# Reading a nanobody's interface with FliT, one edit at a time

The surface in question is a patch of helix and loop on FliT, a flagellar protein from Comamonadaceae. Two kinds of ground meet here. One is greasy and aromatic, rich in tryptophan, phenylalanine, leucine and valine. The other is polar, with arginines, a histidine and a loop whose backbone is open to hydrogen bonds. FliT is best known as a chaperone for the protein that caps the flagellar filament.

Target, FliT: MEFLVAAALERYQASWDQLIDSWFDRERFRTVNAELDEIRKLAAALPQLSVDMVEVIMRHAQLLHALVRTAGSRHAAQVIALRDKHLTAINAIRGKCTRLLAASH

The binder is a nanobody, a single antibody domain that reaches its target mostly through three loops, CDR1, CDR2 and CDR3.

Starting nanobody: QVQLQESGGGLVQAGGSLRLSCAASGTLSGLYAMGWYRQAPGKEREFVATISSGGATNYADSVKGRFTISRDNAKNTVYLQMNSLKPEDTAVYYCAVLILGRDITFYWGQGTQVTVSS

Binder residues are numbered straight along this chain, not by an antibody scheme.

At the start, CDR3 covers the greasy ground: L98 packs against the target's F24, F29 and V68, L100 against L64, H65 and V68, and I104 against F29. F106 lies over F24 and R26. In CDR2, the side chains of S52 and N58 hydrogen-bond to the target's backbone at R69 and at A71 and G72. L31 in CDR1 packs on H65, V68 and R69.

Each design below changes the parent, meaning the best design so far. Structures and outcomes alike are computed; no experiment has tested any of them.

## F106→D

Q: Any binding benefit from F106→D, near the end of CDR3?

A: Yes, a predicted benefit, and D106 joins the parent. F106 packs on the target's F24 and R26. D106 still touches both and adds a salt bridge with R26. Nearby, L98 and I104 pick up W23, while A33 and T50 let go of it. The likely reason is charge: an acid suits an arginine better than a neutral ring does.

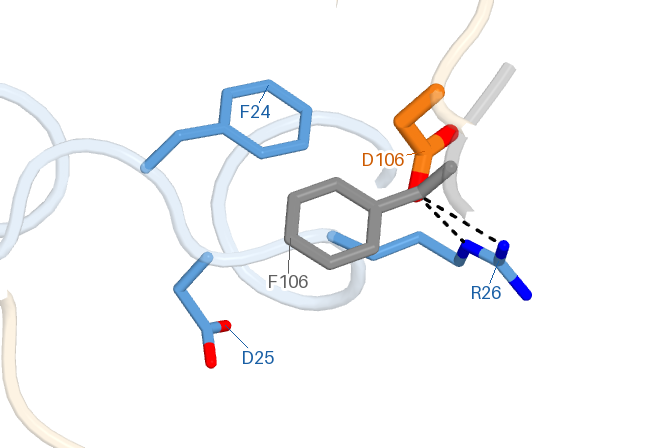
F106→D in close-up, old side chain gray and new one orange, with the target's F24, D25 and R26 in blue. These views use one predicted model apiece and draw its polar contacts as dashes; only those that persist from model to model count as bonds in the text.

## G101→S with D106→Y

Q: If G101→S and D106→Y were the only differences from the parent, would predicted binding remain the same?

A: No, it would decrease, by a large margin; the parent stands. Residue 101, in CDR3, has no steady target contact as glycine or as serine. At 106, tyrosine still packs on R26 but loses F24 and the salt bridge. Losing the negative charge is a plausible cause, though this pair cannot show which edit does the harm.

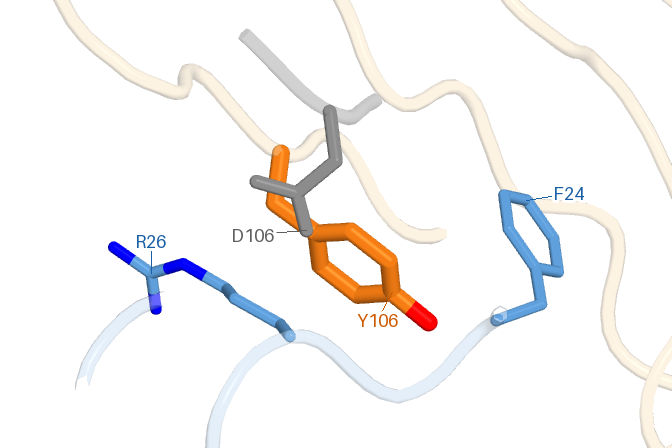
D106→Y in close-up, with the target's F24 and R26.

## S52→T with L98→K

Q: Would the variant with S52→T and L98→K bind the target weaker than the parent, or stronger?

A: Much weaker, most likely, according to the model, so neither edit is kept. In the parent, S52 in CDR2 hydrogen-bonds to the backbone of R69, and L98 in CDR3 packs on W23 and F24. The model finds no placement for the variant that can be trusted, so its new contacts can't be read. A charged lysine in place of a leucine among aromatic rings looks like a poor match, but the two edits are not separated here.

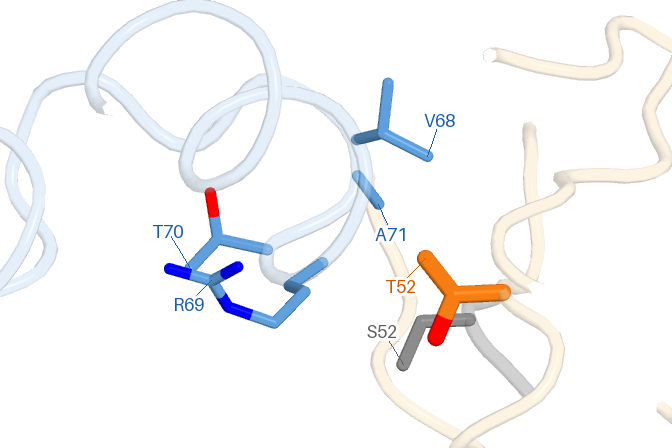
S52→T in close-up, with the target's V68, R69, T70 and A71.

## M34→R with D106→E

Q: Could you give me your best estimate of whether M34→R with D106→E strengthens, weakens or preserves binding to the target?

A: Weakens it greatly, by this computed estimate, and the parent is unchanged. M34, in CDR1, makes no steady contact with FliT, while D106 holds its salt bridge with R26. The variant's pose is too uncertain to compare contacts. Arginine is a long, charged replacement for a greasy methionine, which may be disruptive, but glutamate's share of the loss is unknown from this pair.

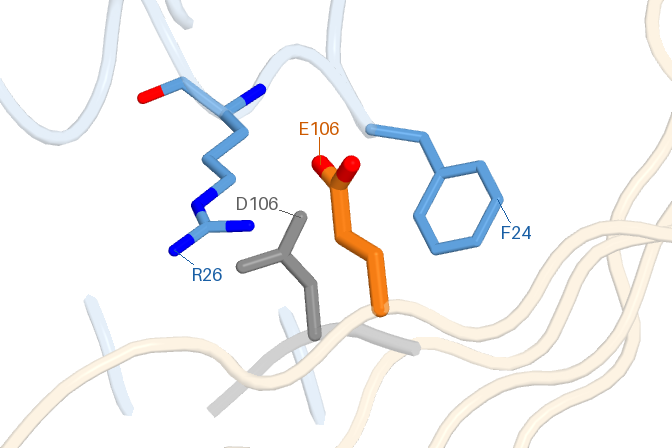
D106→E in close-up, with the target's F24 and R26.

## L100→Q with D106→V

Q: Any binding benefit from L100→Q and D106→V, both in CDR3?

A: None. The pair is a predicted liability, and a large one, so the parent keeps L100 and D106. L100 packs on H65 and V68; D106 pairs with R26. Valine carries no charge, so it cannot keep that salt bridge, and glutamine is more polar than leucine. Either change could contribute. No reliable pose emerges to say more.

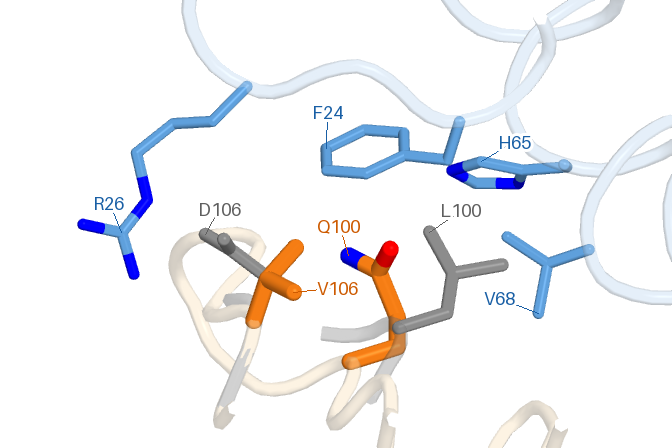
D106→V and L100→Q laid onto the earlier design's pose, with the target's F24, R26, H65 and V68.

## I104→L with D106→H

Q: If I104→L and D106→H were the only differences from the parent, would predicted binding remain the same?

A: No, it would decrease, and by a lot; both edits are dropped. I104 is a hub of CDR3 in the parent, packing on W23, F24, F29, L64 and V68. Leucine is equally greasy but differently branched. Histidine lacks aspartate's negative charge, which probably costs the pairing with R26. The variant has no dependable modelled pose, and the blame can't be divided.

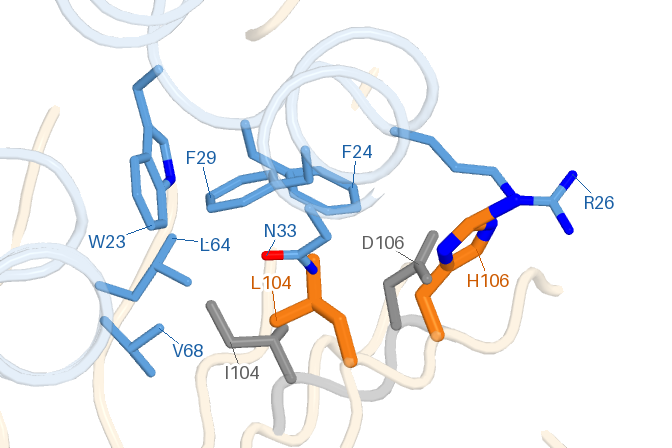
I104→L and D106→H in close-up, with the target's W23, F24, R26, F29, N33, L64 and V68.

## Y32→N with D103→G

Q: Would the variant with Y32→N and D103→G bind the target weaker than the parent, or stronger?

A: Stronger, most likely, by prediction; N32 and G103 both join the parent. Residue 32, in CDR1, only grazes V68 before and after. In CDR3, D103 packs on F29, and G103 gives that contact up. L100 also loses V68. Fewer contacts don't explain a gain. One possibility is that a charged aspartate sat poorly against an aromatic ring, but the edits came together and neither can claim the credit.

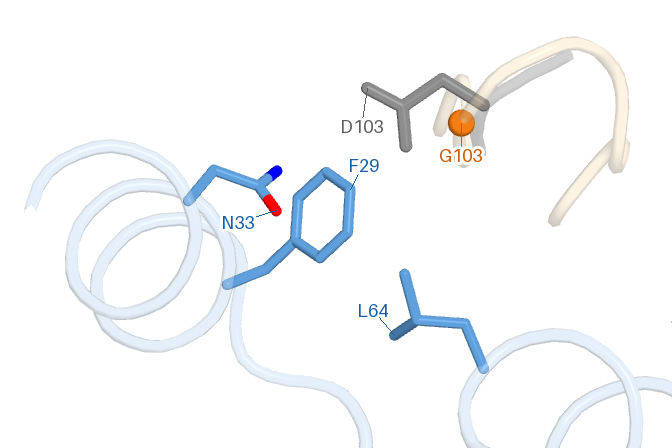
D103→G in close-up, with the target's F29, N33 and L64.

## D106→Y

Q: Could you give me your best estimate of whether D106→Y, on its own, strengthens, weakens or preserves binding to the target?

A: Weakens it greatly, by this computed estimate, so D106 stays. Y106 is hardly idle: its side chain hydrogen-bonds to the backbone of D25 and packs on D25, R26 and F29. Framework residues Y37 and F47 also gain contact with F24. But the salt bridge with R26 is gone, and L98 and I104 both lose W23. The new contacts apparently don't repay the lost charge pairing.

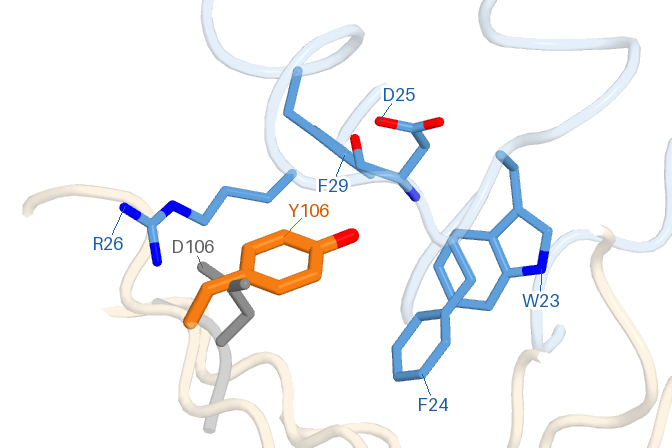
D106→Y in close-up, with the target's W23, F24, D25, R26 and F29.

## L98→I

Q: Any binding benefit from L98→I, in the middle of CDR3?

A: None. It's a predicted liability, a plain one, and the parent keeps L98. Leucine packs on W23 and F24; isoleucine keeps only F24. L100 regains V68, without making up the difference. Both side chains are greasy and equal in size, so the shape of the branching probably matters.

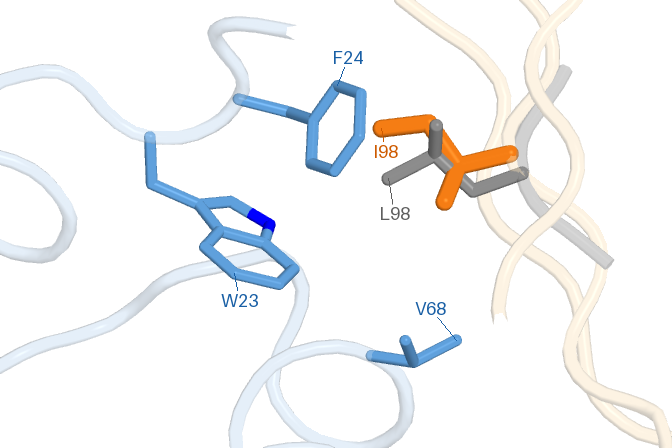
L98→I in close-up, with the target's W23, F24 and V68.

## N32→R

Q: If N32→R were the only difference from the parent, would predicted binding remain the same?

A: No, it would decrease sharply; N32 remains. The contacts don't explain this, since either residue just brushes V68 from CDR1. Arginine is longer and positively charged, and a greasy valine offers that charge nothing, which may be part of the cost.

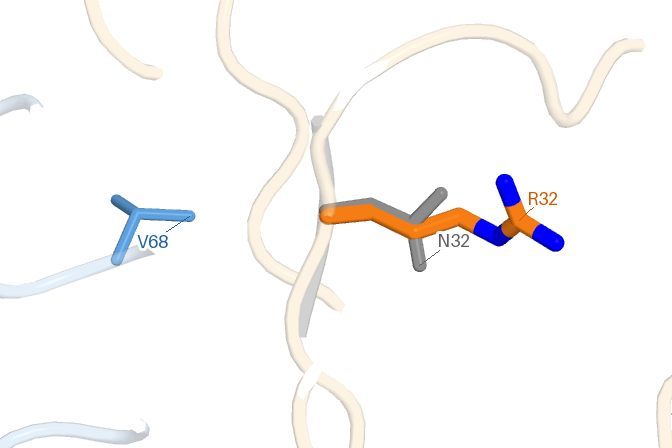
N32→R in close-up, with the target's V68.

## L98→V

Q: Would the L98→V variant bind the target weaker than the parent, or stronger?

A: Much weaker, most likely, by prediction, and L98 is retained. Valine still packs on F24 but no longer on W23. It is one carbon shorter than leucine, and that missing reach is a reasonable explanation.

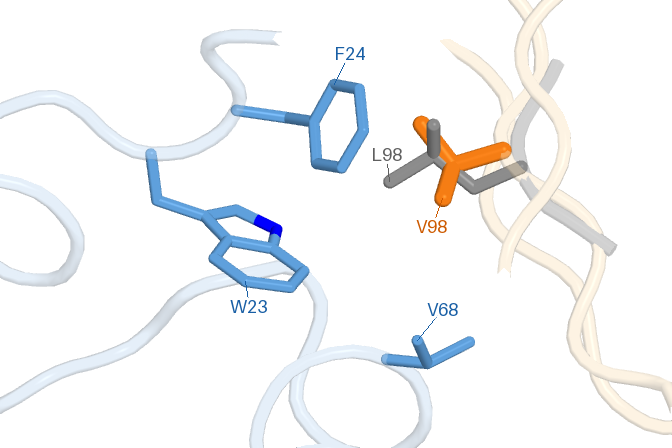
L98→V in close-up, with the target's W23, F24 and V68.

## D106→W

Q: Could you give me your best estimate of whether D106→W strengthens, weakens or preserves binding to the target?

A: Weakens it greatly, by this computed estimate; the parent keeps its aspartate. W106 packs on F24, D25, R26 and F29, a broader footprint than D106 has. In exchange, the salt bridge with R26 goes, T50 in CDR2 loses its hydrogen bond to the backbone of A71, and L98 loses W23. A large neutral ring seems no substitute for a small acid here.

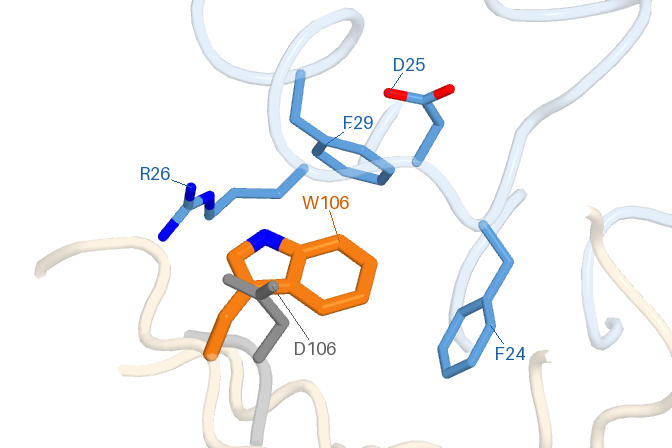
D106→W in close-up, with the target's F24, D25, R26 and F29.

## D106→E

Q: Any binding benefit from D106→E as a single edit?

A: None. It's a large predicted liability, and D106 stays. Glutamate keeps the negative charge, the salt bridge with R26 and the packing on F24 and R26. The only listed loss is N58's packing on S73, which hardly accounts for the size of the drop. Glutamate's extra length may be the problem; charge alone is evidently not enough.

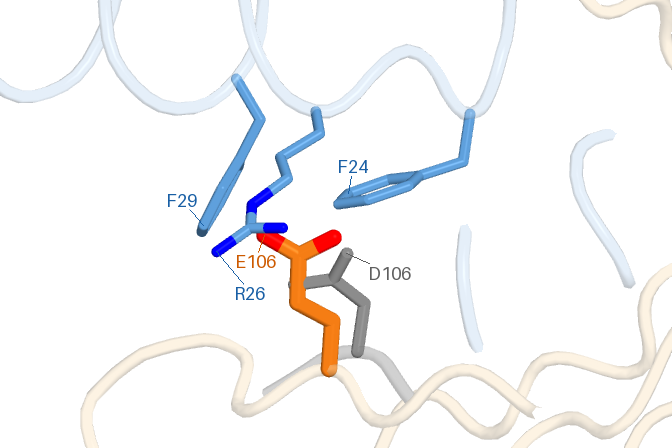
D106→E in close-up, with the target's F24, R26 and F29.

## S52→N

Q: If S52→N were the only difference from the parent, would predicted binding remain the same?

A: No, it would decrease by a wide margin; S52 is kept. The serine side chain hydrogen-bonds to the backbone of R69 and packs on that residue. Asparagine can also hydrogen-bond, but it is bulkier, so size is the likelier culprit. The model offers no firm pose to confirm it.

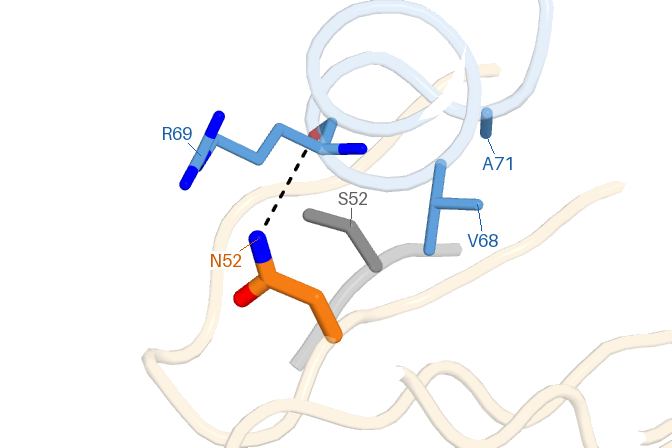
S52→N in close-up, with the target's V68, R69 and A71.

## A33→F with T57→S

Q: Would the variant with A33→F and T57→S bind the target weaker than the parent, or stronger?

A: Much weaker, most likely, by prediction, and neither edit is carried on. A33, in CDR1, lightly touches V68; F33 packs on W23, V68 and A71. T57, in CDR2, has faint contact with A71 and S73, which S57 lacks. Meanwhile I104 loses W23 and V68. The big new ring may be crowding out I104, though the serine edit came along too.

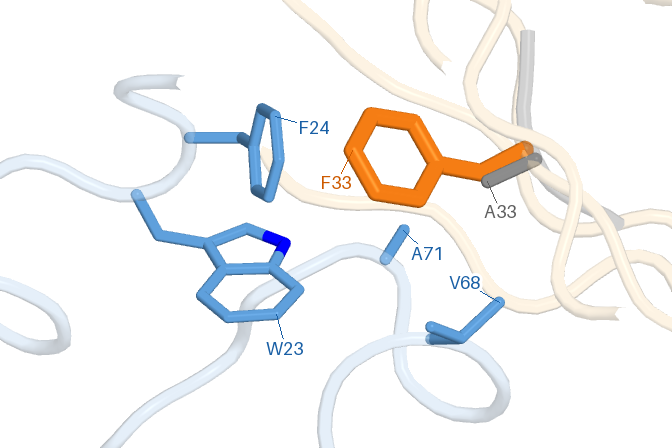
A33→F in close-up, with the target's W23, F24, V68 and A71.

## L98→W

Q: Could you give me your best estimate of whether L98→W strengthens, weakens or preserves binding to the target?

A: Weakens it greatly, by this computed estimate, so L98 stays. Tryptophan packs on F24 but not W23, and I104 loses both of those residues. Y37 and T50 gain contact with F24, which doesn't rescue the design. The side chain is probably too bulky for this spot.

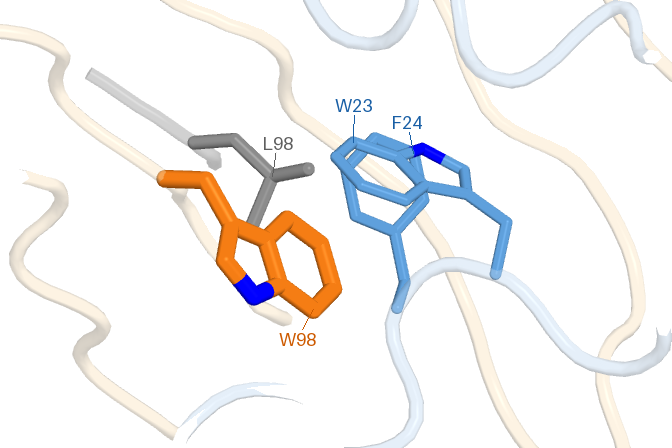
L98→W in close-up, with the target's W23 and F24.

## N58→Y

Q: Any binding benefit from N58→Y, in CDR2?

A: None. It's a large predicted liability, and the parent holds on to N58. The asparagine side chain hydrogen-bonds to the backbone of A71 and G72 and packs on A71 and S73. Tyrosine is much larger and has no amide group, so it probably can't replace that arrangement. Its own pose is unresolved.

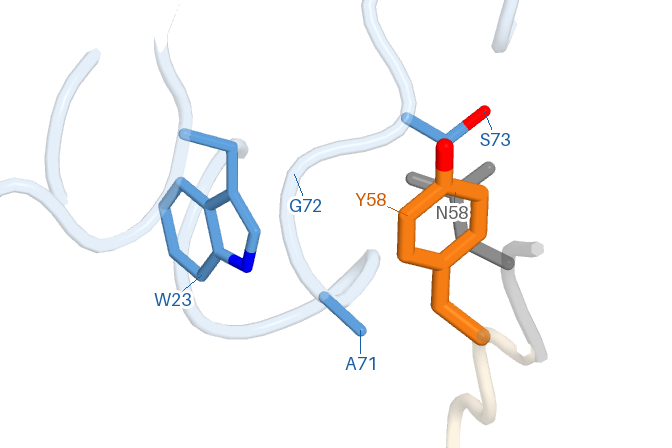
N58→Y in close-up, with the target's W23, A71, G72 and S73.

## L100→A

Q: If L100→A were the only difference from the parent, would predicted binding remain the same?

A: No, it would increase, and A100 joins the parent. Leucine packs on H65 alone in this parent; alanine packs on H65 and V68. Next door, the backbone of G101 gains a hydrogen bond to H65, while T50 loses its bond to the backbone of A71. The smaller side chain may let CDR3 settle closer to the target.

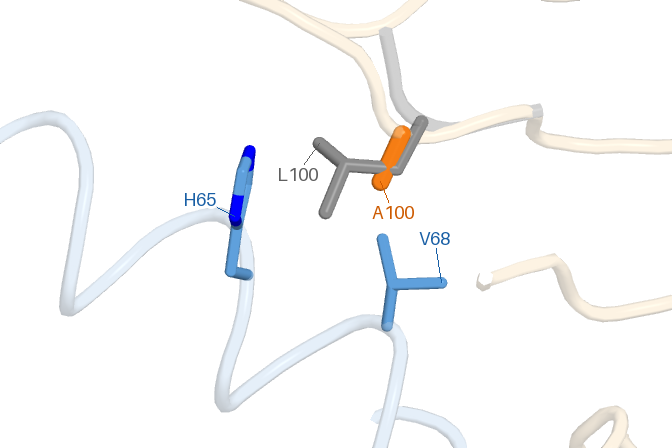
L100→A in close-up, with the target's H65 and V68.

## L31→N

Q: Would the L31→N variant bind the target weaker than the parent, or stronger?

A: Probably neither; predicted binding is roughly equal, and the parent keeps L31. Leucine packs on H65, V68 and R69 from CDR1. Asparagine keeps V68 and R69, and its side chain hydrogen-bonds to the backbone of H65 and R69. Polar contacts seem to pay for the lost greasy one.

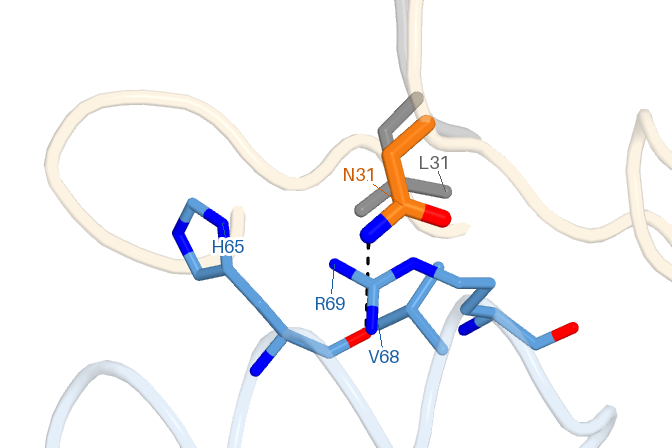
L31→N in close-up, with the target's H65, V68 and R69.

## The overall best

The best design is the parent carrying F106→D, Y32→N, D103→G and L100→A. It is predicted to be far better than the start, with a confidently modelled interface.

Final nanobody: QVQLQESGGGLVQAGGSLRLSCAASGTLSGLNAMGWYRQAPGKEREFVATISSGGATNYADSVKGRFTISRDNAKNTVYLQMNSLKPEDTAVYYCAVLIAGRGITDYWGQGTQVTVSS

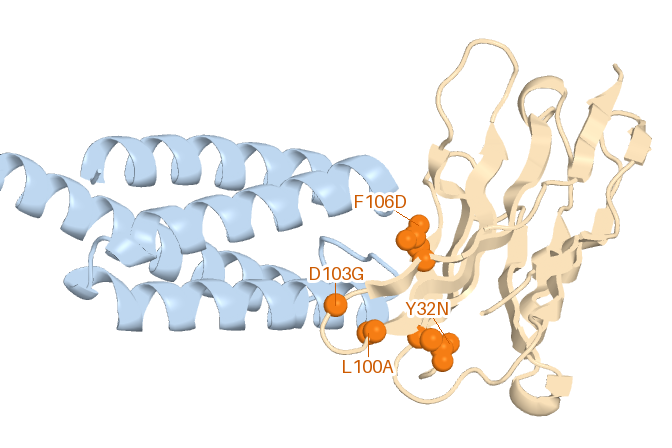
The whole final complex, target pale blue and binder pale orange, with the side chains that differ from the start as orange spheres.

## What this target wants from a binder

The predictions favor a short acid at 106, facing the target's R26. Tyrosine, tryptophan and even glutamate fare far worse there as single edits, so both charge and length appear to count. Extra aromatic contact is no replacement.

At 98 they favor leucine, the only residue tried that holds both W23 and F24. Isoleucine, valine and tryptophan all lose W23 and rank lower. I104 also belongs to this greasy core, but its one replacement, leucine, was tested alongside a change at 106, so how strict that position is remains open.

In CDR2, the predictions favor keeping S52 and N58, compact polar side chains that hydrogen-bond to the target's backbone at R69 and at A71 and G72. Bulkier replacements are best avoided.

At 100, small and greasy wins: alanine is favored over leucine. Position 31 is more forgiving, accepting leucine or asparagine about equally. At 32, arginine is a poor choice. Asparagine there and glycine at 103 are favored as a pair, with their separate shares unknown.

The broader lesson is that a longer contact list isn't always a better design. Several bulky edits gain contacts and still lose ground, often as L98 or I104 lets go of W23.